Tuning an antibody against a ubiquitin-like domain

The starting design is an antibody Fv that sits across a ubiquitin-like domain-containing protein from Cyprinoidei. Its heavy chain covers a patch of the target's strands and the start of its tail, while its light chain meets the neighboring helices and loops. All structures and binding outcomes here come from computation rather than experiment.

Target sequence: MEKTYQVIVVGIQDKKRVIDVADSEEEFKNMTVEKFKEKLAEKLPKEASDLSELRLFYTTKQLKDTDKFSDYGIKNNATFFVVFRLPGGR

Starting design: VH: QVQLQQSGGGSVKPGGSLKLSCSASGFTFSNSYLSWVRQTPEKRLEWVASMYNPYIALYPDTVKGRFTISRDTVKNIVYLQMSSLRSEDTAMYYCVRAGRGYNYWGQGTTVTVSS VL: DVLLTQTPLSLPVSLGEQASISCRSSQSLSNSFSSIYLEWYLQKPGQSPKLLIYKVDKRYSGVPDRFSGSGSGTDFTLKISRVEAEDLGIYYCFQDHDPHPTFGGGTKLEIK

Here is the predicted structure of the unmutated complex.
């Protein structure tokens, strides 16, 4: 049984959400931040309708759109924080 | 109207510490993105800290580990704790509230680090 | 970090003339679908910096229409169509992209 690789997203209306990312470690490690934002938008359309307004943080680093999860050492069940660029987001 | 009132600057010897305060008033918002920006004697502007929420604070490498941004959410005050100060930290320090860009700036607080 | 290089460092102009200030980034600021978070600030003598332009070309509230911004990729420009005495001071470009925000080195606008 392959395992679903996921991340926990904090900072969208709810306190946290579990987001399925990939069904293999290889796909998970090679996931780009940009592609993940697209997946996030599919599941949370209102808050992420303008992907340019969405900042993602892992630990103390803002994630660059073109980087891969492996570039940050991101593992299964990692926690991401979301910050909207305009104050008063969801 | 938003106002940012700063305090806590001064002179200190290298290796010393200072804590800057920035009191916000006149606004009715739920979330604030707060930053500290310094201006060197050469008039260069340098970003030195941001706090987007209780979990997210960012610093450039030049101050990481020495400066800490924090916030008192009851009093609506943001702090910059500076330690292990060096002569190159001498600057005018501004508290900034972000909206569309850095649209609200405090009046500035001078920090001087010299023997 | 993204380095912003401004030219010129000093720009003497006559009142009523056009001024043009360049800001070049060490990395492209555009991406596949994102807005470009490049901004311009003016610091008049004795004052805190003030926001003029955000998102490359959008004037902040109260900024006169003689100020305009343009650019993409690595090259950005602030233009002042007719310089007035109140426009004198130091102009800074600023970017707020990954991983950290940074300022340009500044351009001093002064009267000939």
């Amino acid at each position: 049984m392959e395992k679903t690789y996921q991340v926990i997203v904090v900072g969208i209306q709810d306190k946290k959400r579990v987001i399925d990312v990939a069904d293999s470690e290889e796909e998970f490690k090679n996931m780009t931040v940009e592609k993940f934002k697209e997946k996030l938008a599919e599941k949370l359309p209102k808050e992420a309708s303008d992907l340019s307004e969405l900042r993602l943080f892992y630990t103390t680093k803002q994630l660059k759109d073109t980087d891969k999860f492996s570039d940050y050492g991101i593992k299964n069940n990692a926690t991401f924080f979301v910050v909207f660029r305009l104050p008063g987001g969801r | 109207q938003v106002q940012l009132q700063q305090s806590g600057g001064g002179s200190v010897k290298p290796g010393g510490s200072l804590k800057l305060s920035c009191s916000a008033s006149g606004f009715t918002f739920s979330n604030s993105y707060l930053s500290w920006v310094r201006q060197t004697p050469e008039k260069r502007l340098e970003w030195v800290a941001s706090m987007y929420n209780p979990y997210i604070a960012l610093y450039p490498d030049t101050v990481k580990g020495r400066f800490t941004i924090s916030r008192d959410t009851v009093k609506n005050i943001v702090y910059l704790q500076m330690s292990s100060l060096r002569s190159e930290d001498t600057a005018m320090y501004y508290c900034v509230r972000a909206g569309r860009g850095y649209n609200y700036w405090g009046q500035g607080t001078t920090v001087t680090v010299s023997s | 970090d993204v380095l912003l290089t401004q030219t010129p460092l000093s720009l003497p102009v006559s009142l009523g003339e056009q001024a043009s200030i360049s800001c070049r980034s060490s990395q492209s600021l555009s991406n596949s679908f994102s807005s470009i978070y490049l901004e311009w600030y003016l610091q008049k003598p004795g004052q805190s910096p003030k926001l003029l332009i955000y998102k490359v070309d959008k004037r902040y509230s109260g900024v006169p229409d003689r100020f305009s911004g343009s650019g993409s990729g690595t090259d950005f420009t602030l233009k002042i169509s007719r310089v007035e005495a109140e426009d004198l001071g130091i102009y800074y470009c600023f970017q707020d992209h990954d991983p950290h925000p940074t300022f340009g080195g500044g351009t001093k606008l002064e009267i000939k």

Numbering is sequential along each chain, and antibody residues are marked heavy or light. Heavy Y52, Y55, I56 and L58 share a hydrophobic patch formed by target F57, F81 and V83, and heavy Y33 hydrogen-bonds to the backbone of target F84. The light side is more polar: light Y37 hydrogen-bonds to target S52 and E53, and light D96 forms salt bridges with target R55 and R85. Each variant is built on the best design so far, called the parent.

The variant with heavy R100D and light S35N, I36T and D98N roughly parallels the parent in predicted binding. Light N35 adds a hydrogen bond to target E53, and light N98 trades one with target Q62 for one with the L63 backbone. Heavy D100 mostly lets go of target L86, while light position 36 stays off the interface. Gains and losses may cancel, and the parent stays.

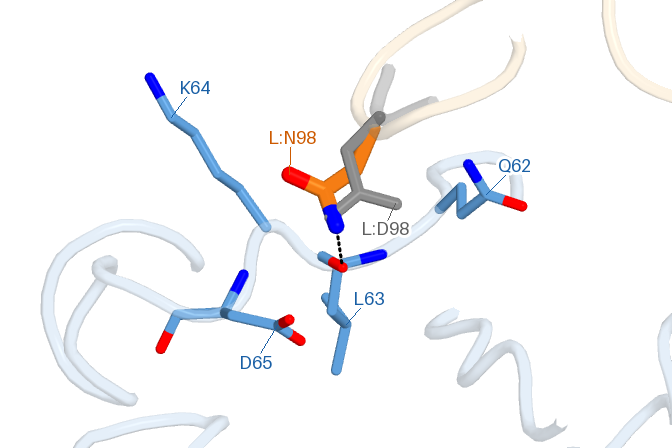
Light D98N beside target Q62, L63, K64 and D65, with the old side chain gray, the new one orange and the target's residues blue. Only one of the repeated predictions is pictured each time, with dashes for its possible hydrogen bonds; the text follows the consensus of the predictions, so the two can differ.

The modeled complex suggests that heavy R100D with light D96Q loosens binding. Light Q96 still hydrogen-bonds to target R55, but a neutral amide cannot keep the salt bridges to target R55 and R85. In the shifted pose, heavy D100 also lies near target E53, acid beside acid. Either change could explain the loss.

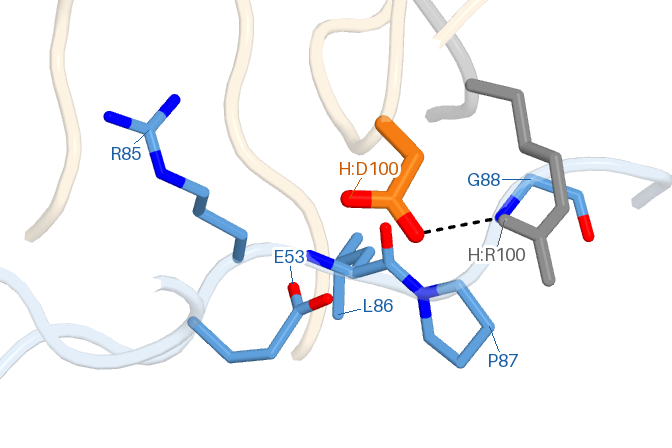
Heavy R100D with target E53 and R85 through G88.

Engineered into the parent, heavy Y55R, A57T, R100T and Y102T tighten predicted binding. Heavy R55 rests on target F81 as the tyrosine did, and heavy T100 lies against target P87, where the arginine met L86. Heavy T57 grazes target T60, and heavy T102 makes no lasting contact. The pose shifts, bringing heavy I56 onto target V83 and heavy L58 onto target K61. This reseating may be the benefit, though no single swap can be credited. All four carry forward.

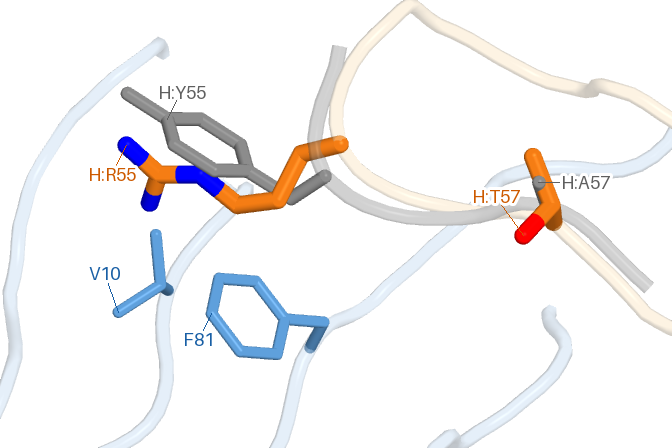
Heavy Y55R and A57T with target V10 and F81.

Per the model, heavy Y33A with light F33D probably lowers affinity sharply. In the parent, heavy Y33 touches target V83 and L86 and bonds to the F84 backbone, while light F33 lies against target E34, E38 and S52. The variant has no reliable pose, so we can only infer that losing the tyrosine and bringing an acid toward two glutamates are costly.

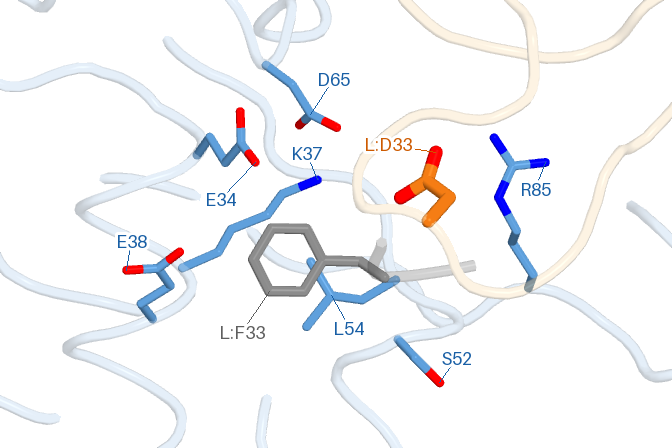
Light F33D laid onto the parent's pose, with target E34, K37, E38 and S52.

For the heavy Y33W, G99M and N103Y variant, predicted affinity falls steeply. Heavy W33 lacks the bond to the target F84 backbone and settles on target R55, F57 and V83, while heavy Y52 loses its packing on the first two. The larger ring seems to crowd its neighbor. Heavy M99 remains marginal, and the closer contact of heavy Y103 with target R90 does not compensate.

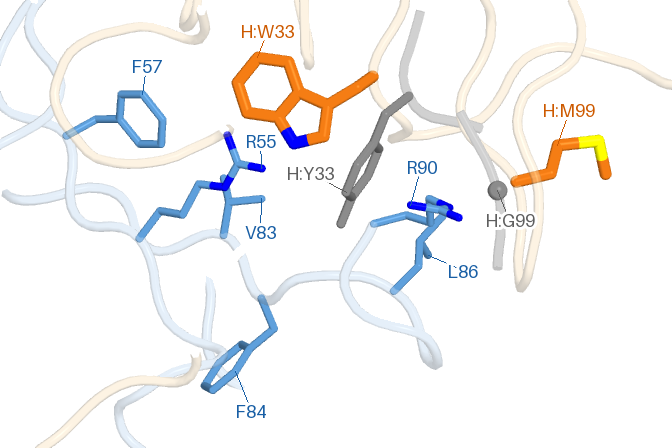
Heavy Y33W and G99M with target R55, F57, V83, F84, L86 and R90.

The variant with heavy Y33R and N103D and light F33D and Y37F greatly underperforms the parent in predicted binding. No dependable pose emerges. Heavy N103 only brushed target R90, but the two tyrosines hydrogen-bonded to the target at F84 and E53, and light F33 lay against acidic target residues. Several disruptions probably add up.

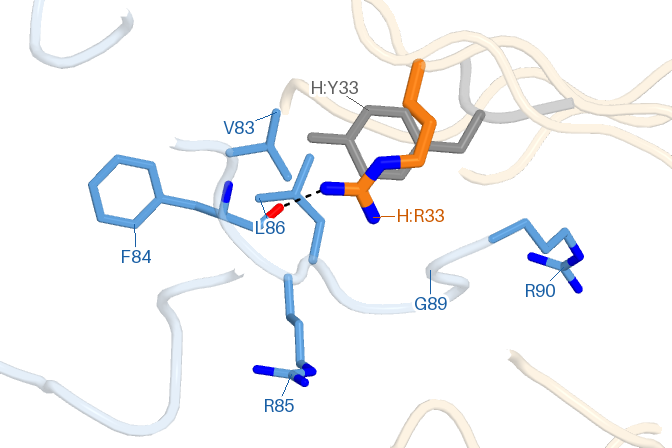
Heavy Y33R with target V83 through L86, G89 and R90.

The modeled complex suggests that heavy Y33A and T100D with light H97S loosen binding. Heavy A33 keeps neither the tyrosine's packing on target V83 and L86 nor its backbone bond, presumably because a methyl group cannot reach. Heavy D100 holds target P87 less closely, and light position 97 remains peripheral. A salt bridge from light E39 to target R90 also disappears.

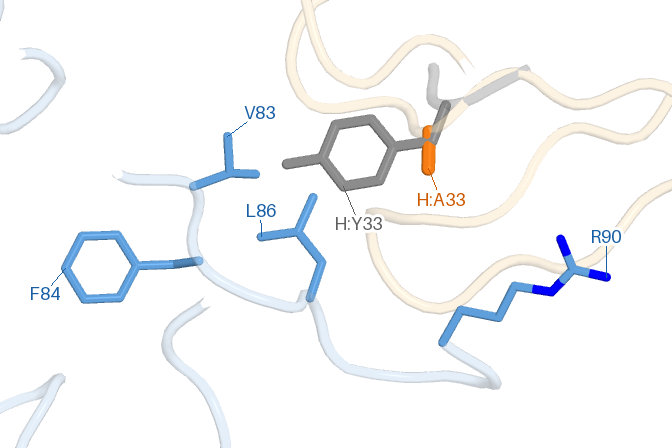
Heavy Y33A with target V83, F84, L86 and R90.

Built into the parent, heavy I56V and light S35N tighten predicted binding. The smaller valine still reaches target F57, F81 and V83. Light N35 hydrogen-bonds to target E53, which the shorter serine only skimmed. That bond may help, although it also appeared in the first variant without a net gain. Both swaps join the parent.

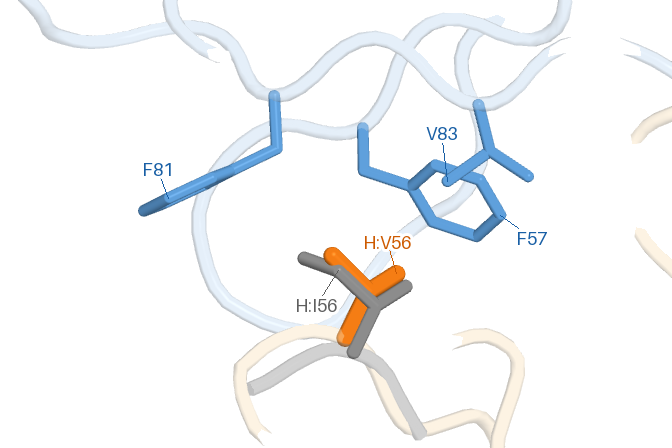
Heavy I56V with target F57, F81 and V83.

Per the model, heavy Y52D with light D98H probably lowers affinity by a wide margin. Heavy D52 gains salt bridges to target R55 and R90 but gives up the ring's contact with target F57 and V83. Light H98 removes a like charge near target D65, yet loses target Q62. New charge pairs apparently need not repay lost hydrophobic packing.

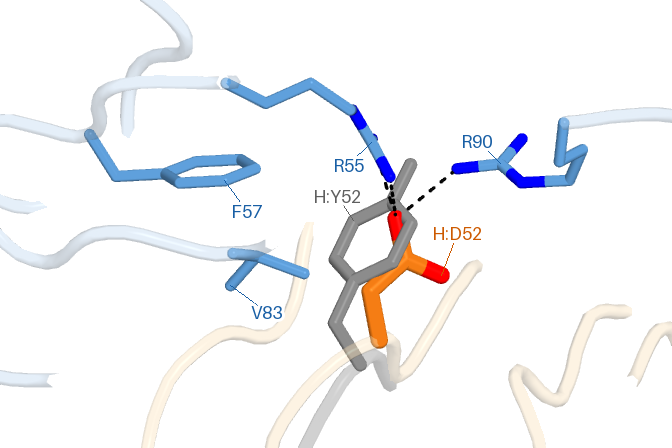
Heavy Y52D with target R55, F57, V83 and R90.

For the heavy T100D and light F33D variant, computed affinity falls far below the parent's. Heavy D100 leaves target P87. Light F33 lay against target K37 and S52, whereas the aspartate scarcely reaches the latter. Both acids lose packing without gaining a salt bridge, which probably accounts for the drop.

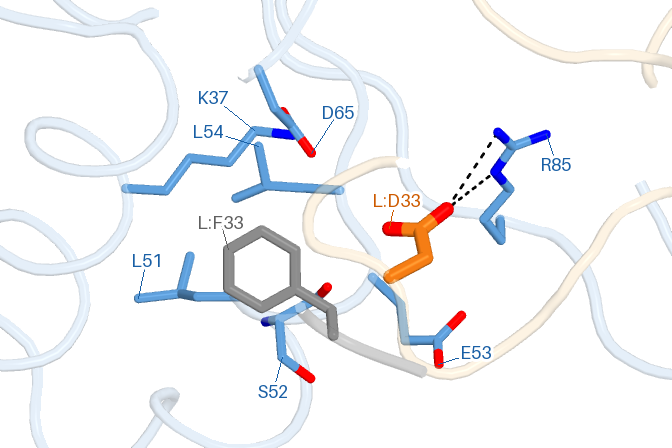
Light F33D with target K37, L51, S52 and E53.

Introduced into the parent, light S30L, F33N and Y60A tighten modeled binding. Light N33 keeps contact with target S52, though not K37, so a neutral amide may suit this spot better than an acid. Light positions 30 and 60 have no stable target contact before or after. Elsewhere, light K55 gains a hydrogen bond to the target P87 backbone and light S32 loses one to target E34. The contacts do not clearly explain the gain. All three swaps are kept.

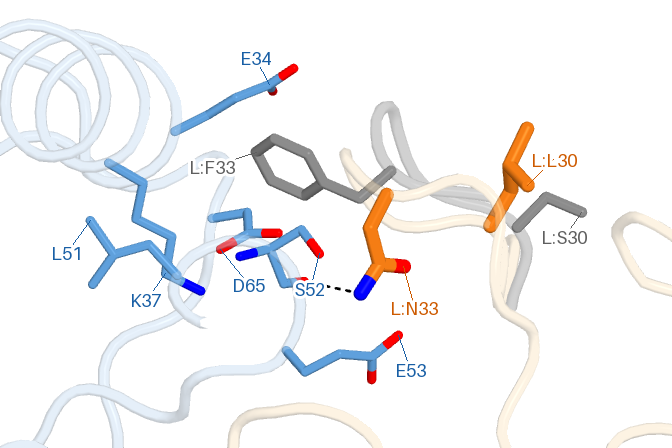
Light F33N and S30L with target E34, K37, S52 and E53.

Per the model, heavy Y52N with light Q27L probably lowers affinity severely. The complex has no trustworthy pose. Light Q27 only grazed target K64, whereas heavy Y52 hydrogen-bonded to target R55 and covered F57 and V83, making the missing ring the likelier cause.

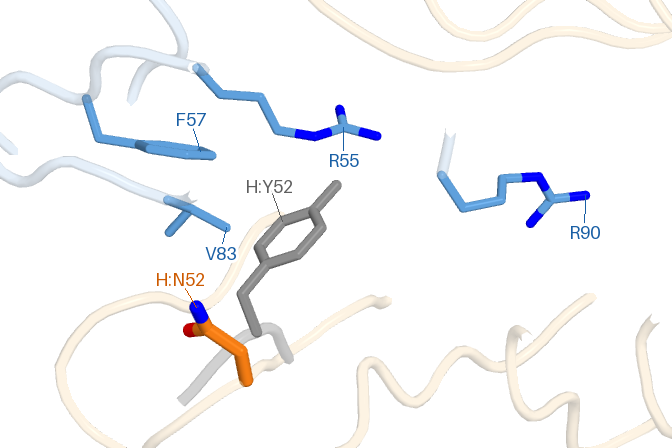
Heavy Y52N laid onto the parent's pose, with target R55, F57, V83 and R90.

For the heavy S35A and light Y37R variant, expected affinity falls sharply. Again the pose is uncertain. Heavy S35 had no regular contact, but light Y37 bonded to target E53 and rested on target R85 and G89. An arginine there may be repelled by the target's own arginines.

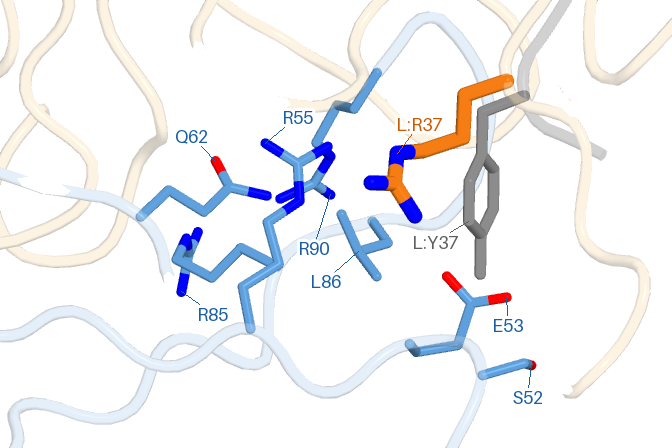
Light Y37R with target E53, R55, R85 and R90.

The heavy N53F and T100S variant substantially underperforms the parent in predicted binding. Heavy F53 spreads over target G11, F81, V82 and V83, where the asparagine hardly touched. But the pose shifts: heavy Y52 loses its packing on target R55, heavy V56 leaves target V83, and heavy S100 loses the threonine's faint contact with the tail. The added ring may come at the expense of the existing fit.

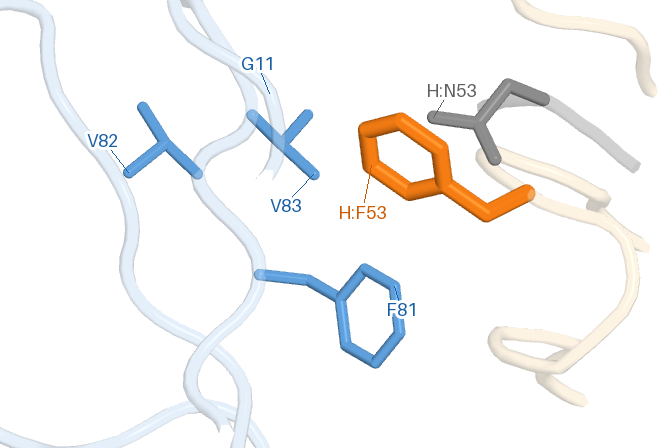
Heavy N53F with target G11, F81, V82 and V83.

The modeled complex suggests that heavy N53F with light Y37F greatly loosens binding. Light F37 stays on target R85 but leaves G89 and, lacking a hydroxyl, cannot bond to target E53. Heavy F53 only skims the target this time. The pose moves again, with the same packing losses at heavy Y52 and V56, so both swaps are suspect.

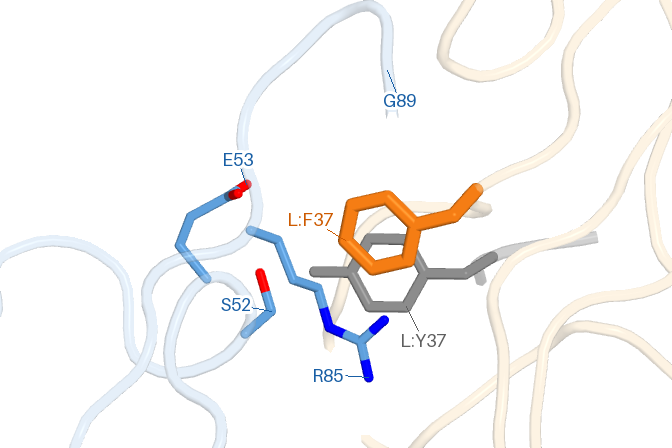
Light Y37F with target S52, E53, R85 and G89.

Engineered into the parent, heavy Y33E and S35N loosen predicted binding drastically. Heavy N35 makes a new hydrogen bond to target R90, but heavy E33 loses the tyrosine's close fit against target V83, L86 and R90 and its bond to the F84 backbone. Even near target arginines, an acid seems a poor substitute for this ring.

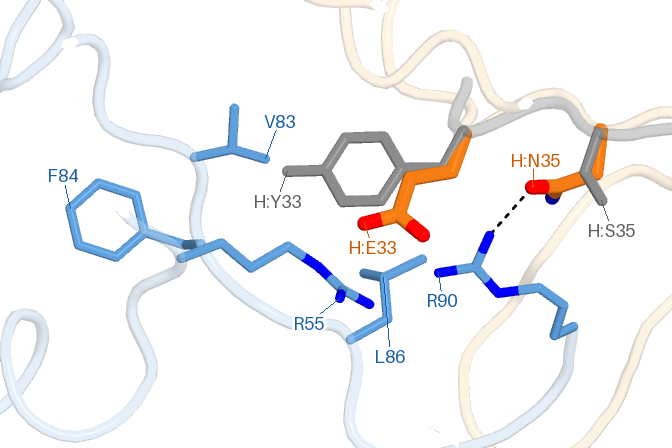
Heavy Y33E and S35N with target R55, V83, F84, L86 and R90.

For the heavy T100V and light Y37D variant, predicted affinity falls a long way. Light D37 forms a salt bridge with target R85 but loses target E53 and G89, and heavy V100 drifts clear of the tail. Light E39 and D96 lose contacts with target R90, as does light K55 with target P87, suggesting a broadly weakened hold on the tail.

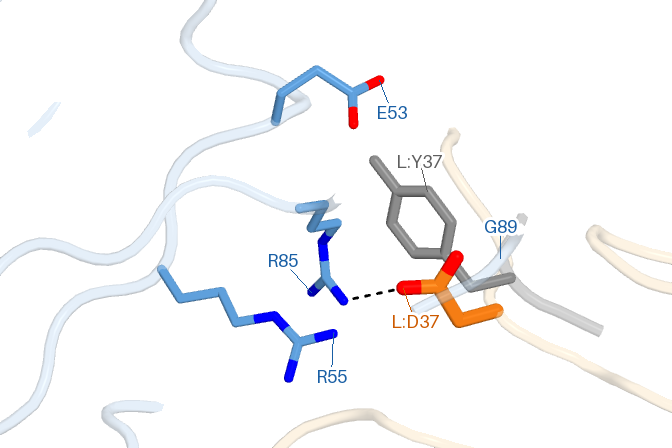
Light Y37D with target E53, R55, R85 and G89.

The best design overall carries heavy Y55R, I56V, A57T, R100T and Y102T with light S30L, F33N, S35N and Y60A. It is predicted to bind far better than the start, and its interface is modeled with confidence.

Final design: VH: QVQLQQSGGGSVKPGGSLKLSCSASGFTFSNSYLSWVRQTPEKRLEWVASMYNPRVTLYPDTVKGRFTISRDTVKNIVYLQMSSLRSEDTAMYYCVRAGTGTNYWGQGTTVTVSS VL: DVLLTQTPLSLPVSLGEQASISCRSSQSLLNSNSNIYLEWYLQKPGQSPKLLIYKVDKRASGVPDRFSGSGSGTDFTLKISRVEAEDLGIYYCFQDHDPHPTFGGGTKLEIK

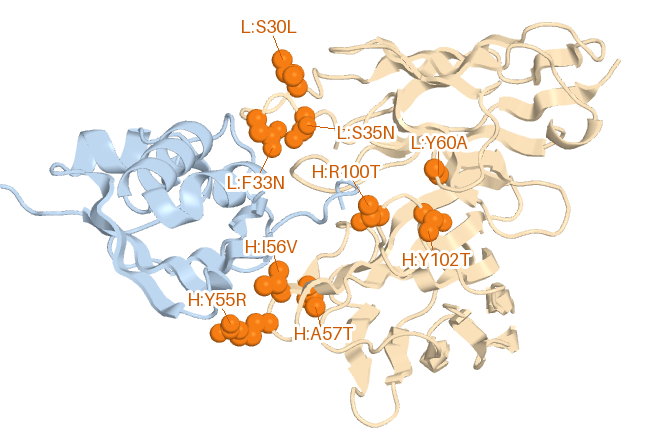
The final complex, with the target pale blue, the antibody pale orange and side chains that differ from the start as orange spheres.

The predictions favor three tyrosines that each combine packing with a hydrogen bond: heavy Y33 at target V83, F84 and L86, heavy Y52 at target R55, F57 and V83, and light Y37 at target E53 and R85. Every variant replacing one fares worse, though always alongside other swaps. Around them, the favored design covers target F57, F81 and V83 with aliphatic side chains at heavy 56 and 58, and meets target R55, R85 and R90 with acids at light 96 and 39. Neutral amides at light 33 and 35 suit target S52 and E53, and threonine is accommodated at heavy 100 beside the tail.

The predictions argue against an acid at light 33, a bulky ring at heavy 53 and loss of the charge at light 96, and no variant with aspartate at heavy 100 improves on its parent. Above all, they favor keeping the tyrosines in place over trading them for new salt bridges.